# Mutating a nanobody against ThiS

The target is the sulfur carrier protein ThiS from Planctomycetota.

Target sequence: MKLTLNGDEYSLPDDDWTVADLLEHLGLGGQAVAVEVNKQLVPKRRHDETNLTDGDVVEVVTLVGGG

Starting nanobody, numbered sequentially along the chain: QVQLVETGGGLVQPGGSLRLSCTASGYISGYDSLNWVRQAPGKGLEWLSGIRVGSGETYYVDSVKGRFTISRDNAKNTLYLQMNSLQPDDTAVYFCARFEYLGPGEWEIYWGQGTQVTVSS

This is the structural model for those sequences.
């Protein structure tokens, strides 16, 4: 599967990936991140259920976390 | 549920200033943070500034330091972004975003609808 990630081509080894899987793969699990797929924001509660498809345009941005 | 409403966008000339507001309905915890993020035409999301609600600590991306100031009015539950020395490449939709802390590994982000800022002659 090939994505556009933050403006760059990004390849994944297979086709069964969620947004949550992508974030773990990027080392961003547990980070305060905002995710947009094809210009639509994906809330954290939907990261585990949001499937990625070939050619998806993904934006990931880190926010100030809490504490 | 907390809802966020941004206001204060508009058309401004290069070198001008605008003050954006984000009013939150509902309770905001001292463990939360509030953030400004923008999206320029054809570009991705860009985080600009954030404030920790409890401590009041503020943070900025380097490109806006000295021009933009984040602040908050606790009594009005309102977040502000004062933007000075605006240039055409500041043109974007500006979003208010709340990071809600719910516990270790448990968090959520809430977004406003955005307000358009256009910097043009």
């Amino acid at each position: 599967m090939k994505l556009t990630l933050n403006g760059d081509e990004y390849s994944l080894p297979d086709d069964d990936w969620t947004v949550a899987d992508l974030l773990e793969h990027l080392g961003l699990g547990g980070q305060a991140v905002a995710v947009e797929v094809n210009k639509q924001l994906v809330p954290k509660r939907r990261h585990d259920e949001t499937n990625l498809t070939d050619g998806d345009v993904v934006e990931v941005v880190t926010l100030v976390g809490g504490g | 549920q907390v809802q966020l409403v941004e206001t204060g966008g508009g058309l401004v000339q290069p070198g001008g200033s605008l003050r954006l507001s984000c009013t939150a309905s509902g309770y905001i915890s001292g463990y939360d943070s509030l953030n400004w993020v923008r999206q320029a035409p054809g570009k991705g999301l860009e985080w600009l500034s954030g404030i920790r609600v409890g401590s009041g600590e503020t943070y900025y991306v380097d490109s806006v330091k000295g021009r933009f100031t984040i602040s908050r009015d606790n009594a009005k539950n309102t977040l502000y972004l004062q933007m000075n020395s605006l240039q055409p490449d500041d043109t974007a939709v500006y979003f208010c975003a709340r990071f809600e802390y719910l516990g270790p590994g448990e968090w959520e982000i809430y977004w406003g609808q955005g307000t358009q800022v256009t910097v043009s002659s």

Every structure and outcome here is computed, with nothing measured at the bench.

## 1. Tyr59Ser

Tyr59Ser underperforms the starting nanobody, our first reference, in silico. Tyr59 in CDR2 rests against target Val64, and with serine the model cannot place the nanobody reliably. The aromatic ring probably gives that valine a nonpolar cover that a small hydroxyl side chain cannot supply.

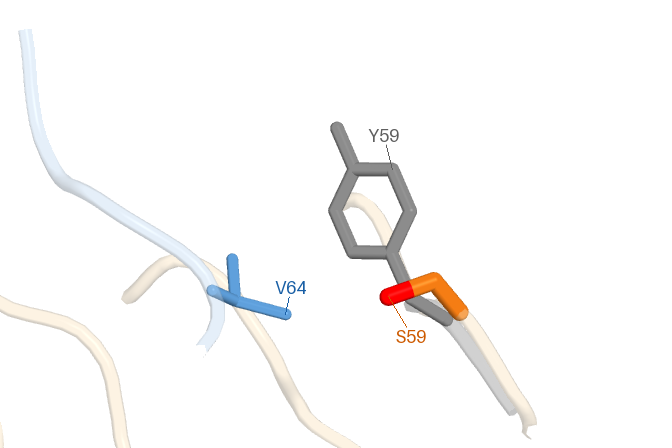
Tyr59Ser beside target Val64, with the old side chain in gray, the new one in orange and target residues in blue. Throughout, dashed lines are the polar contacts of just the one model drawn; the text counts only contacts that most of the models share.

## 2. Ser33Leu

Ser33Leu is predicted to bind far more weakly than the reference. Ser33 in CDR1 touches target Val64 and hydrogen-bonds to its backbone. Leucine adds bulk and has no hydroxyl, either of which could matter, but the design yields no dependable pose to inspect.

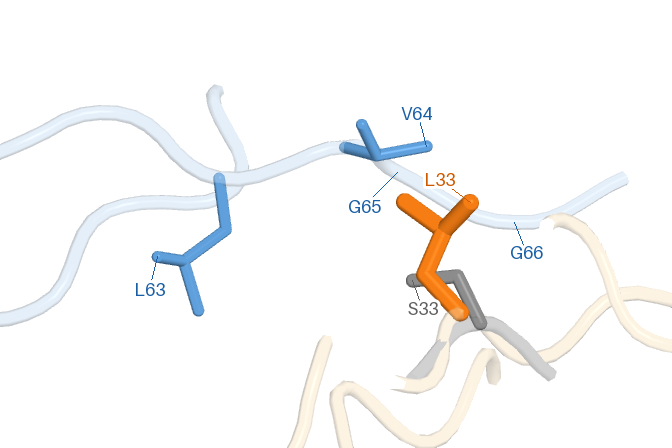
Ser33Leu laid onto the reference pose, with target Leu63, Val64, Gly65 and Gly66.

## 3. Ser33Thr

With Ser33Thr, the nanobody is expected to be a weaker binder. Threonine retains a hydroxyl that could reach the backbone of target Val64, yet the modelled docking becomes uncertain. Its extra methyl group may be awkward to accommodate in this version of the interface.

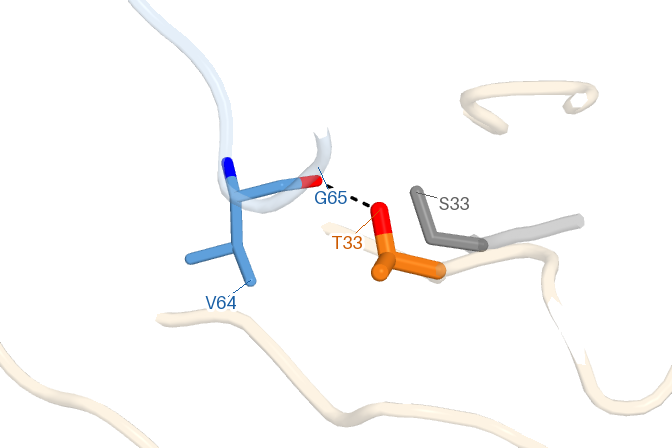
Ser33Thr next to target Val64 and Gly65.

## 4. Gly50Ser

Gly50Ser is predicted to destabilize the complex severely. Gly50 in CDR2 only grazes target Val64, and the serine design has no trustworthy pose. A plausible reading is that glycine leaves room for the target, so even a small side chain gets in the way.

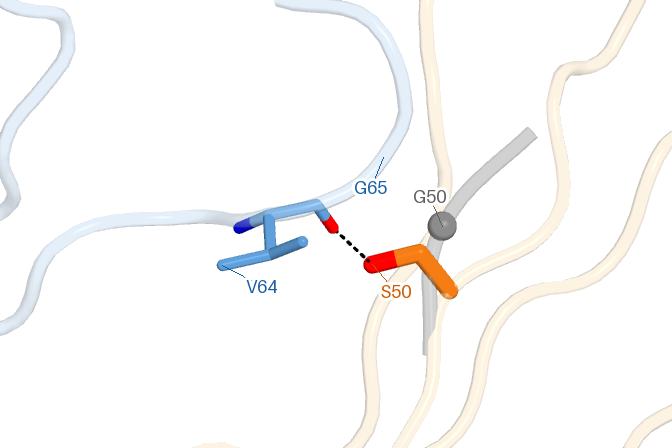
Gly50Ser with target Val64 and Gly65.

## 5. Glu108Asp

Glu108Asp performs about level with the reference in silico and is not carried forward. Glu108 in CDR3 lies against target Lys44 and hydrogen-bonds to the backbone of Arg45. Aspartate, one carbon shorter, just brushes target Pro43, Lys44 and Arg45. Keeping a negative charge near this basic patch may make up for the looser contact.

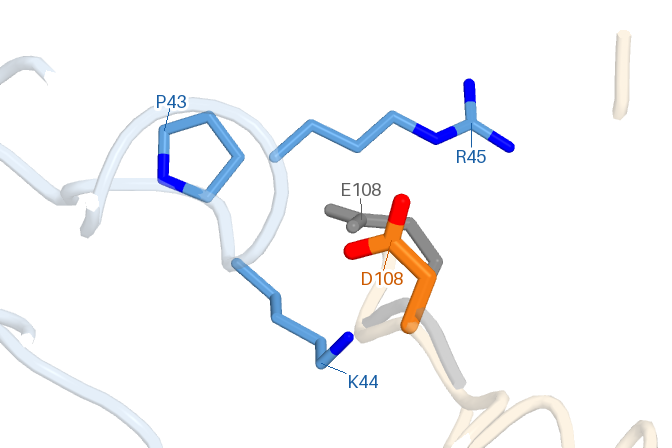
Glu108Asp alongside target Pro43, Lys44 and Arg45.

## 6. Ser33His

By the model, Ser33His is much less likely to bind. Serine's hydrogen bond to the backbone of target Val64 gives way to an arrangement too uncertain to read. Histidine can form hydrogen bonds too, but its ring is probably too large to do so from this position.

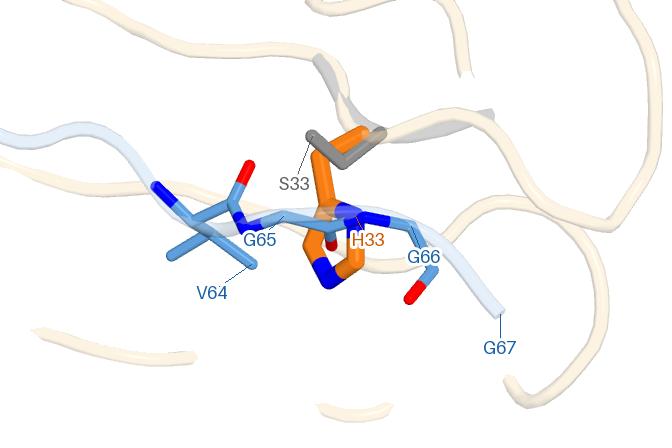
Ser33His superimposed on the reference pose, with target Val64 through Gly67.

## 7. Glu108Ala

Glu108Ala underperforms by a wide margin in silico. Alanine has neither the reach nor the charge that glutamate brings to target Lys44 and Arg45, and no reliable complex emerges. Since aspartate is tolerated, the carboxylate seems to matter more than the exact length.

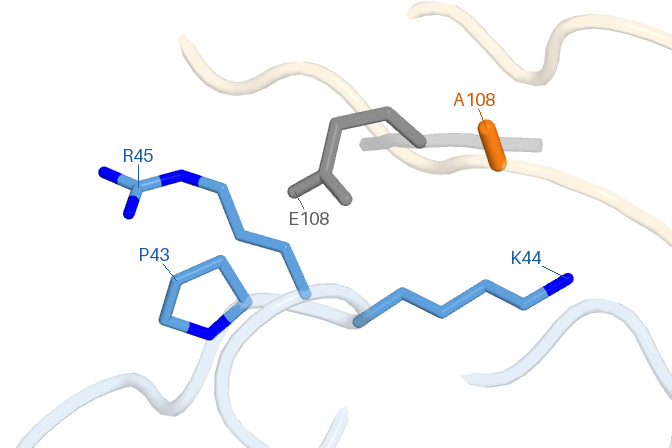
Glu108Ala near target Pro43, Lys44 and Arg45.

## 8. Ser33Asn

A much weaker binder is expected from Ser33Asn. The amide could in principle replace serine's hydrogen bond to target Val64, but the model settles on no convincing pose. Taken with leucine and histidine, this suggests a size limit that polarity does not overcome.

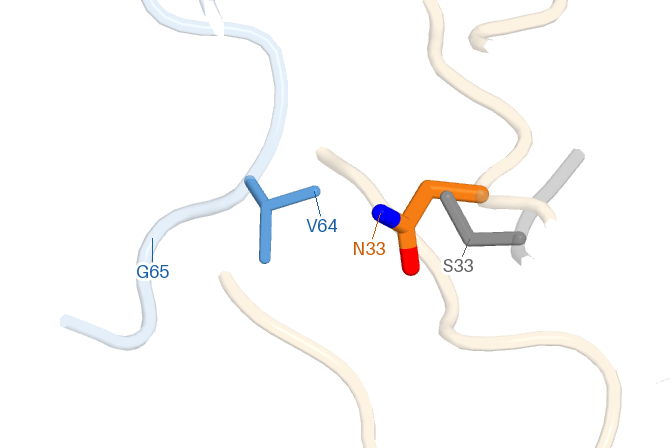
Ser33Asn beside target Val64 and Gly65.

## 9. Phe99Val

Phe99Val is predicted to bind far more tightly and becomes the reference. Phe99 in CDR3 contacts target Ala32, Gly65 and Gly66, whereas valine sits against Ala32 and Leu63. Nanobody Tyr101 now meets target Gly66 and Gly67, and the backbone of nanobody Gly42 hydrogen-bonds to target Lys39.

In exchange, Tyr31 stops packing against target Gly67, Leu45 leaves target Val61, and Arg52 loses its hydrogen bond to target Gly66. The smaller hydrophobic side chain may let the target's glycine-rich C-terminal tail settle more comfortably among the loops.

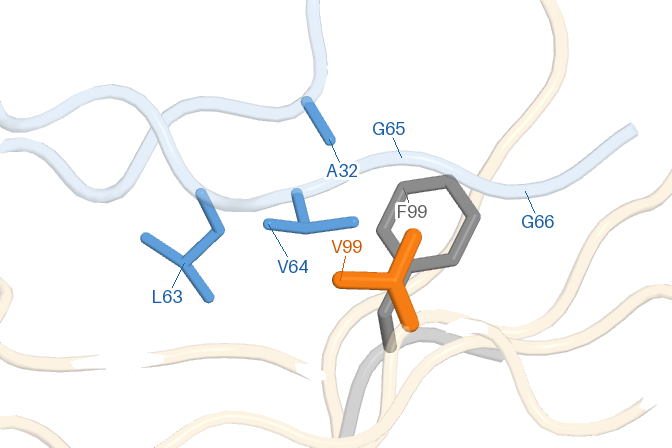
Phe99Val with target Ala32 and Leu63 through Gly66.

## 10. Ile109Asp

Added on top of Phe99Val, Ile109Asp is predicted to stabilize the complex, making Phe99Val + Ile109Asp the reference. Ile109 in CDR3 touches target Leu63. Aspartate instead lies against target Pro43 and Lys44 and hydrogen-bonds to the Lys44 backbone. A short carboxylate plausibly suits this spot, where a helix begins with basic residues.

Elsewhere, Ser33 gains contact with target Gly65, Leu45 with target Val61 and Trp107 with target His47, while nanobody Glu106 loses a salt bridge to target Lys44.

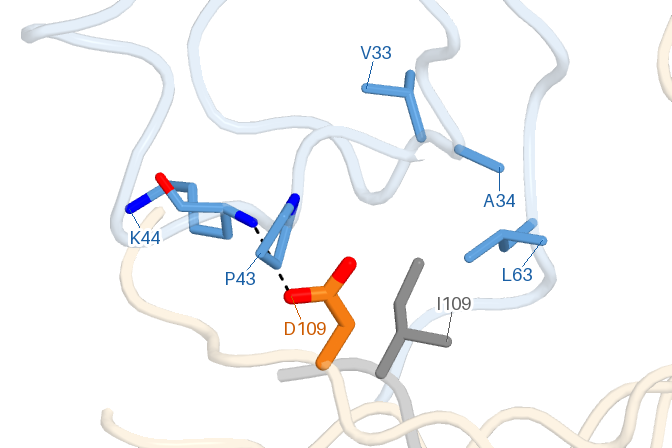
Ile109Asp among target Val33, Ala34, Pro43, Lys44 and Leu63.

## 11. Ser33Thr

On the new reference, Ser33Thr leaves predicted binding about unchanged, and serine stays. Threonine keeps the hydrogen bond to target Val64 and the packing against Val64 and Gly65, although nanobody Asn35 no longer packs against that valine. The same mutation underperforms in design 3, so tolerance for the methyl group appears to depend on the surrounding interface.

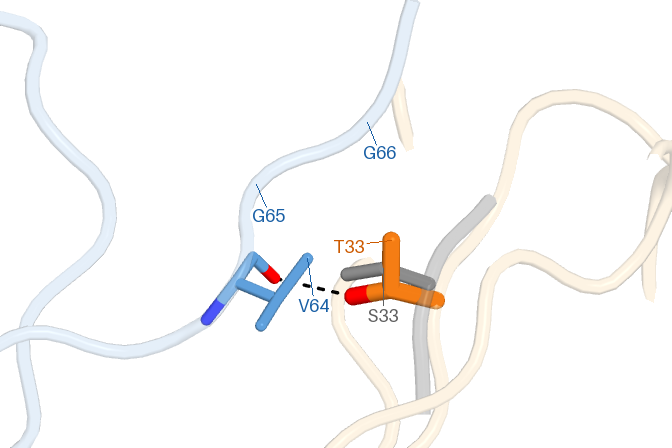
Ser33Thr with target Val64, Gly65 and Gly66.

## 12. Ser33Ile

Ser33Ile falls far below the reference in silico. Isoleucine still touches target Val64 but loses the hydrogen bond to it and the contact with Gly65. Nanobody Asn35 also lets go of target Val64, and the backbone hydrogen bond between Tyr31 and target Gly67 disappears. Threonine is similarly branched, so the missing hydroxyl and greater bulk are the likelier causes.

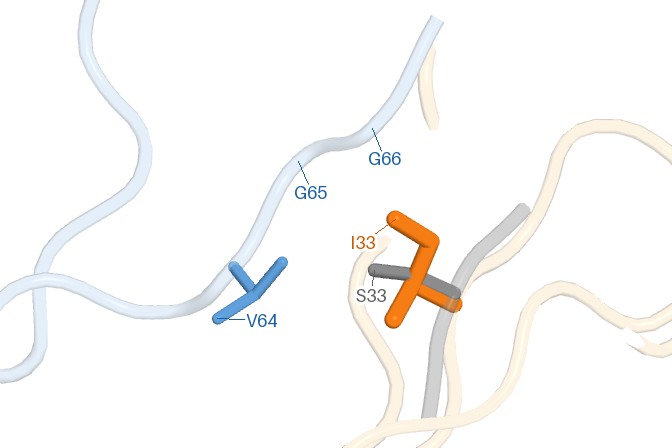
Ser33Ile next to target Val64, Gly65 and Gly66.

## 13. Gly50Met

The model makes Gly50Met far less likely to bind. Where glycine skims target Val64, methionine contacts Gly65, and framework Phe95 picks up target Leu41. However, Ser33 loses both its packing and its hydrogen bond with target Val64, and Tyr31 loses its backbone bond to target Gly67. The long side chain seems to push the tail out of position.

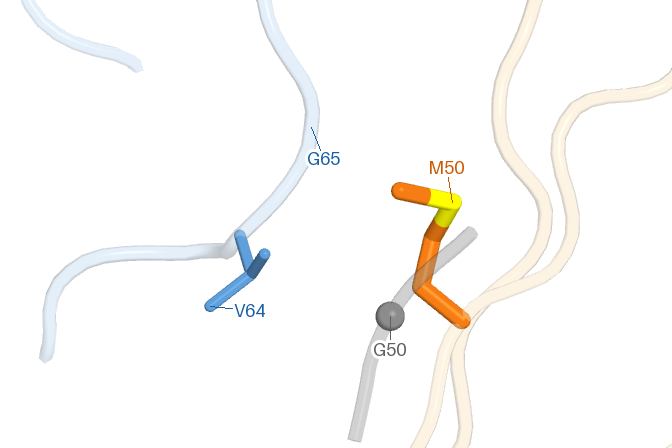
Gly50Met beside target Val64 and Gly65.

## 14. Asp109Glu

Asp109Glu is expected to be a much weaker binder. Glutamate keeps aspartate's contacts with target Pro43 and Lys44, including the backbone hydrogen bond, while nanobody Trp107 loses touch with target His47. The extra methylene might strain CDR3, but the contacts do not explain a drop this large.

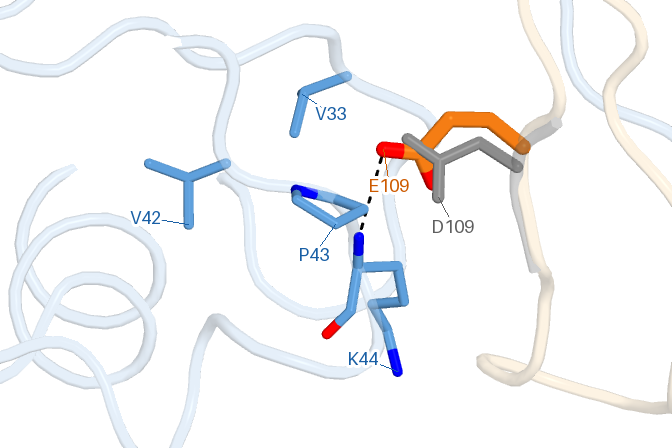
Asp109Glu with target Val33, Val42, Pro43 and Lys44.

## 15. Gly50Ile

A large destabilization is predicted for Gly50Ile. Isoleucine trades glycine's faint contact with target Val64 for a faint one with Leu63. Framework Trp47 gains target Gly65 and Phe95 gains target Leu41, but Ser33 again releases target Val64, and Tyr31 loses its hydrogen bond to target Gly67. Serine, methionine and isoleucine all fare badly here, which points to a lack of space.

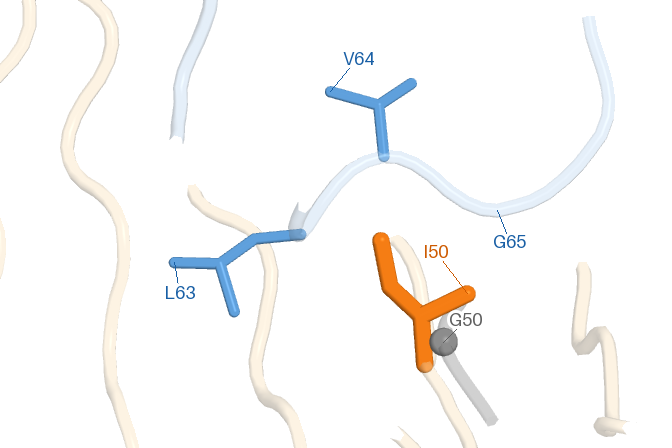
Gly50Ile near target Leu63, Val64 and Gly65.

## 16. Tyr101Lys

Tyr101Lys is predicted to bind more weakly than the reference. Tyr101 in CDR3 lies along target Gly66 and Gly67, while lysine offers a hydrogen bond to the Gly67 backbone. Nanobody Arg52, Val99 and Trp107 gain tail contacts, but Tyr31 and Ser33 lose their hydrogen bonds to it. Glycines leave the backbone exposed, and a flat ring probably holds them in place better than a flexible chain does.

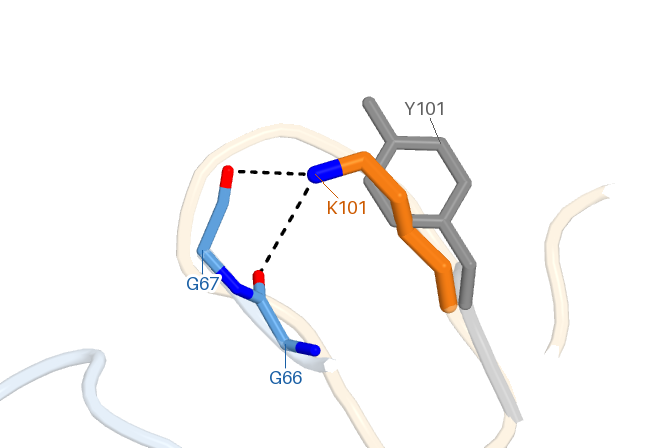
Tyr101Lys alongside target Gly66 and Gly67.

## 17. Tyr101Val

In silico, Tyr101Val underperforms the reference. Valine hardly reaches target Gly66 and gives up tyrosine's contact with Gly67. As with lysine, nanobody Arg52 and Val99 gain tail contacts while the Tyr31 and Ser33 hydrogen bonds vanish. Hydrophobicity alone apparently cannot replace the ring's reach and broad face.

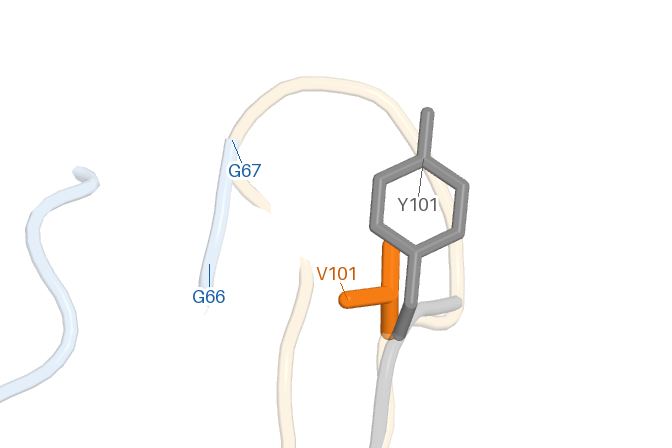
Tyr101Val with target Gly66 and Gly67.

## 18. Arg52Gln

Arg52Gln is expected to bind about as well as the reference, so arginine is retained. Both residues hydrogen-bond from CDR2 to the backbone of target Gly65. Glutamine adds contact with target Val64, while nanobody Ser33 loses contact with target Gly65. The hydrogen bond seems more relevant here than the positive charge.

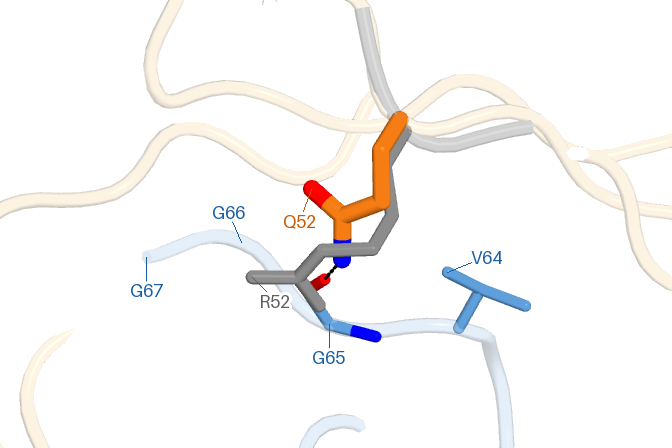
Arg52Gln beside target Val64 through Gly67.

## What ThiS wants from a binder

The best design of the series is Phe99Val + Ile109Asp, predicted to bind far more tightly than the start, with a confidently modelled interface.

Final sequence: QVQLVETGGGLVQPGGSLRLSCTASGYISGYDSLNWVRQAPGKGLEWLSGIRVGSGETYYVDSVKGRFTISRDNAKNTLYLQMNSLQPDDTAVYFCARVEYLGPGEWEDYWGQGTQVTVSS

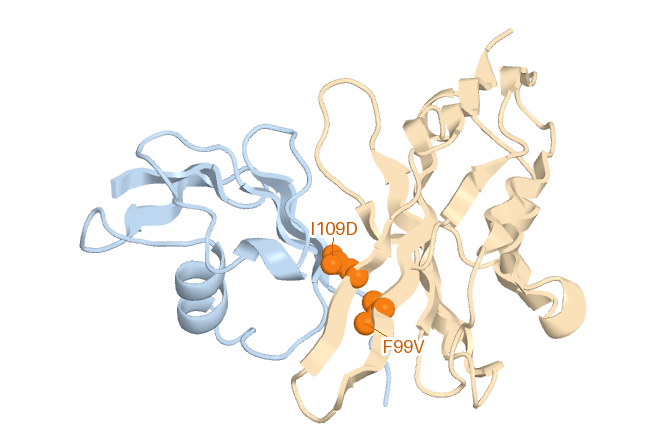
The whole final complex, with ThiS in pale blue, the nanobody in pale orange and the Val99 and Asp109 side chains as orange spheres.

The predictions favor a close fit around the target's tail, Leu63 to Gly67. Nanobody Tyr31, Ser33, Asn35 and Arg52 hydrogen-bond to its backbone, while Trp47, Tyr59 and Tyr101 supply aromatic packing. Position 33 does best with a small hydroxyl side chain, position 50 with glycine, and position 99 with compact valine over phenylalanine. Glutamine can stand in at 52, and threonine at 33 is tolerated only in the improved background.

At the basic patch around target Lys44, the predictions favor acidic residues: specifically aspartate at nanobody position 109, and either acid at 108 as tested in the starting design. Nanobody Trp107 and framework Gln39, Leu45 and Trp111 contact the folded body of ThiS, though no mutation tests them.

The changes to avoid, by the model, are adding a side chain at 50, going larger than threonine at 33, replacing the rings at 59 or 101, trimming 108 to alanine and lengthening Asp109 to glutamate.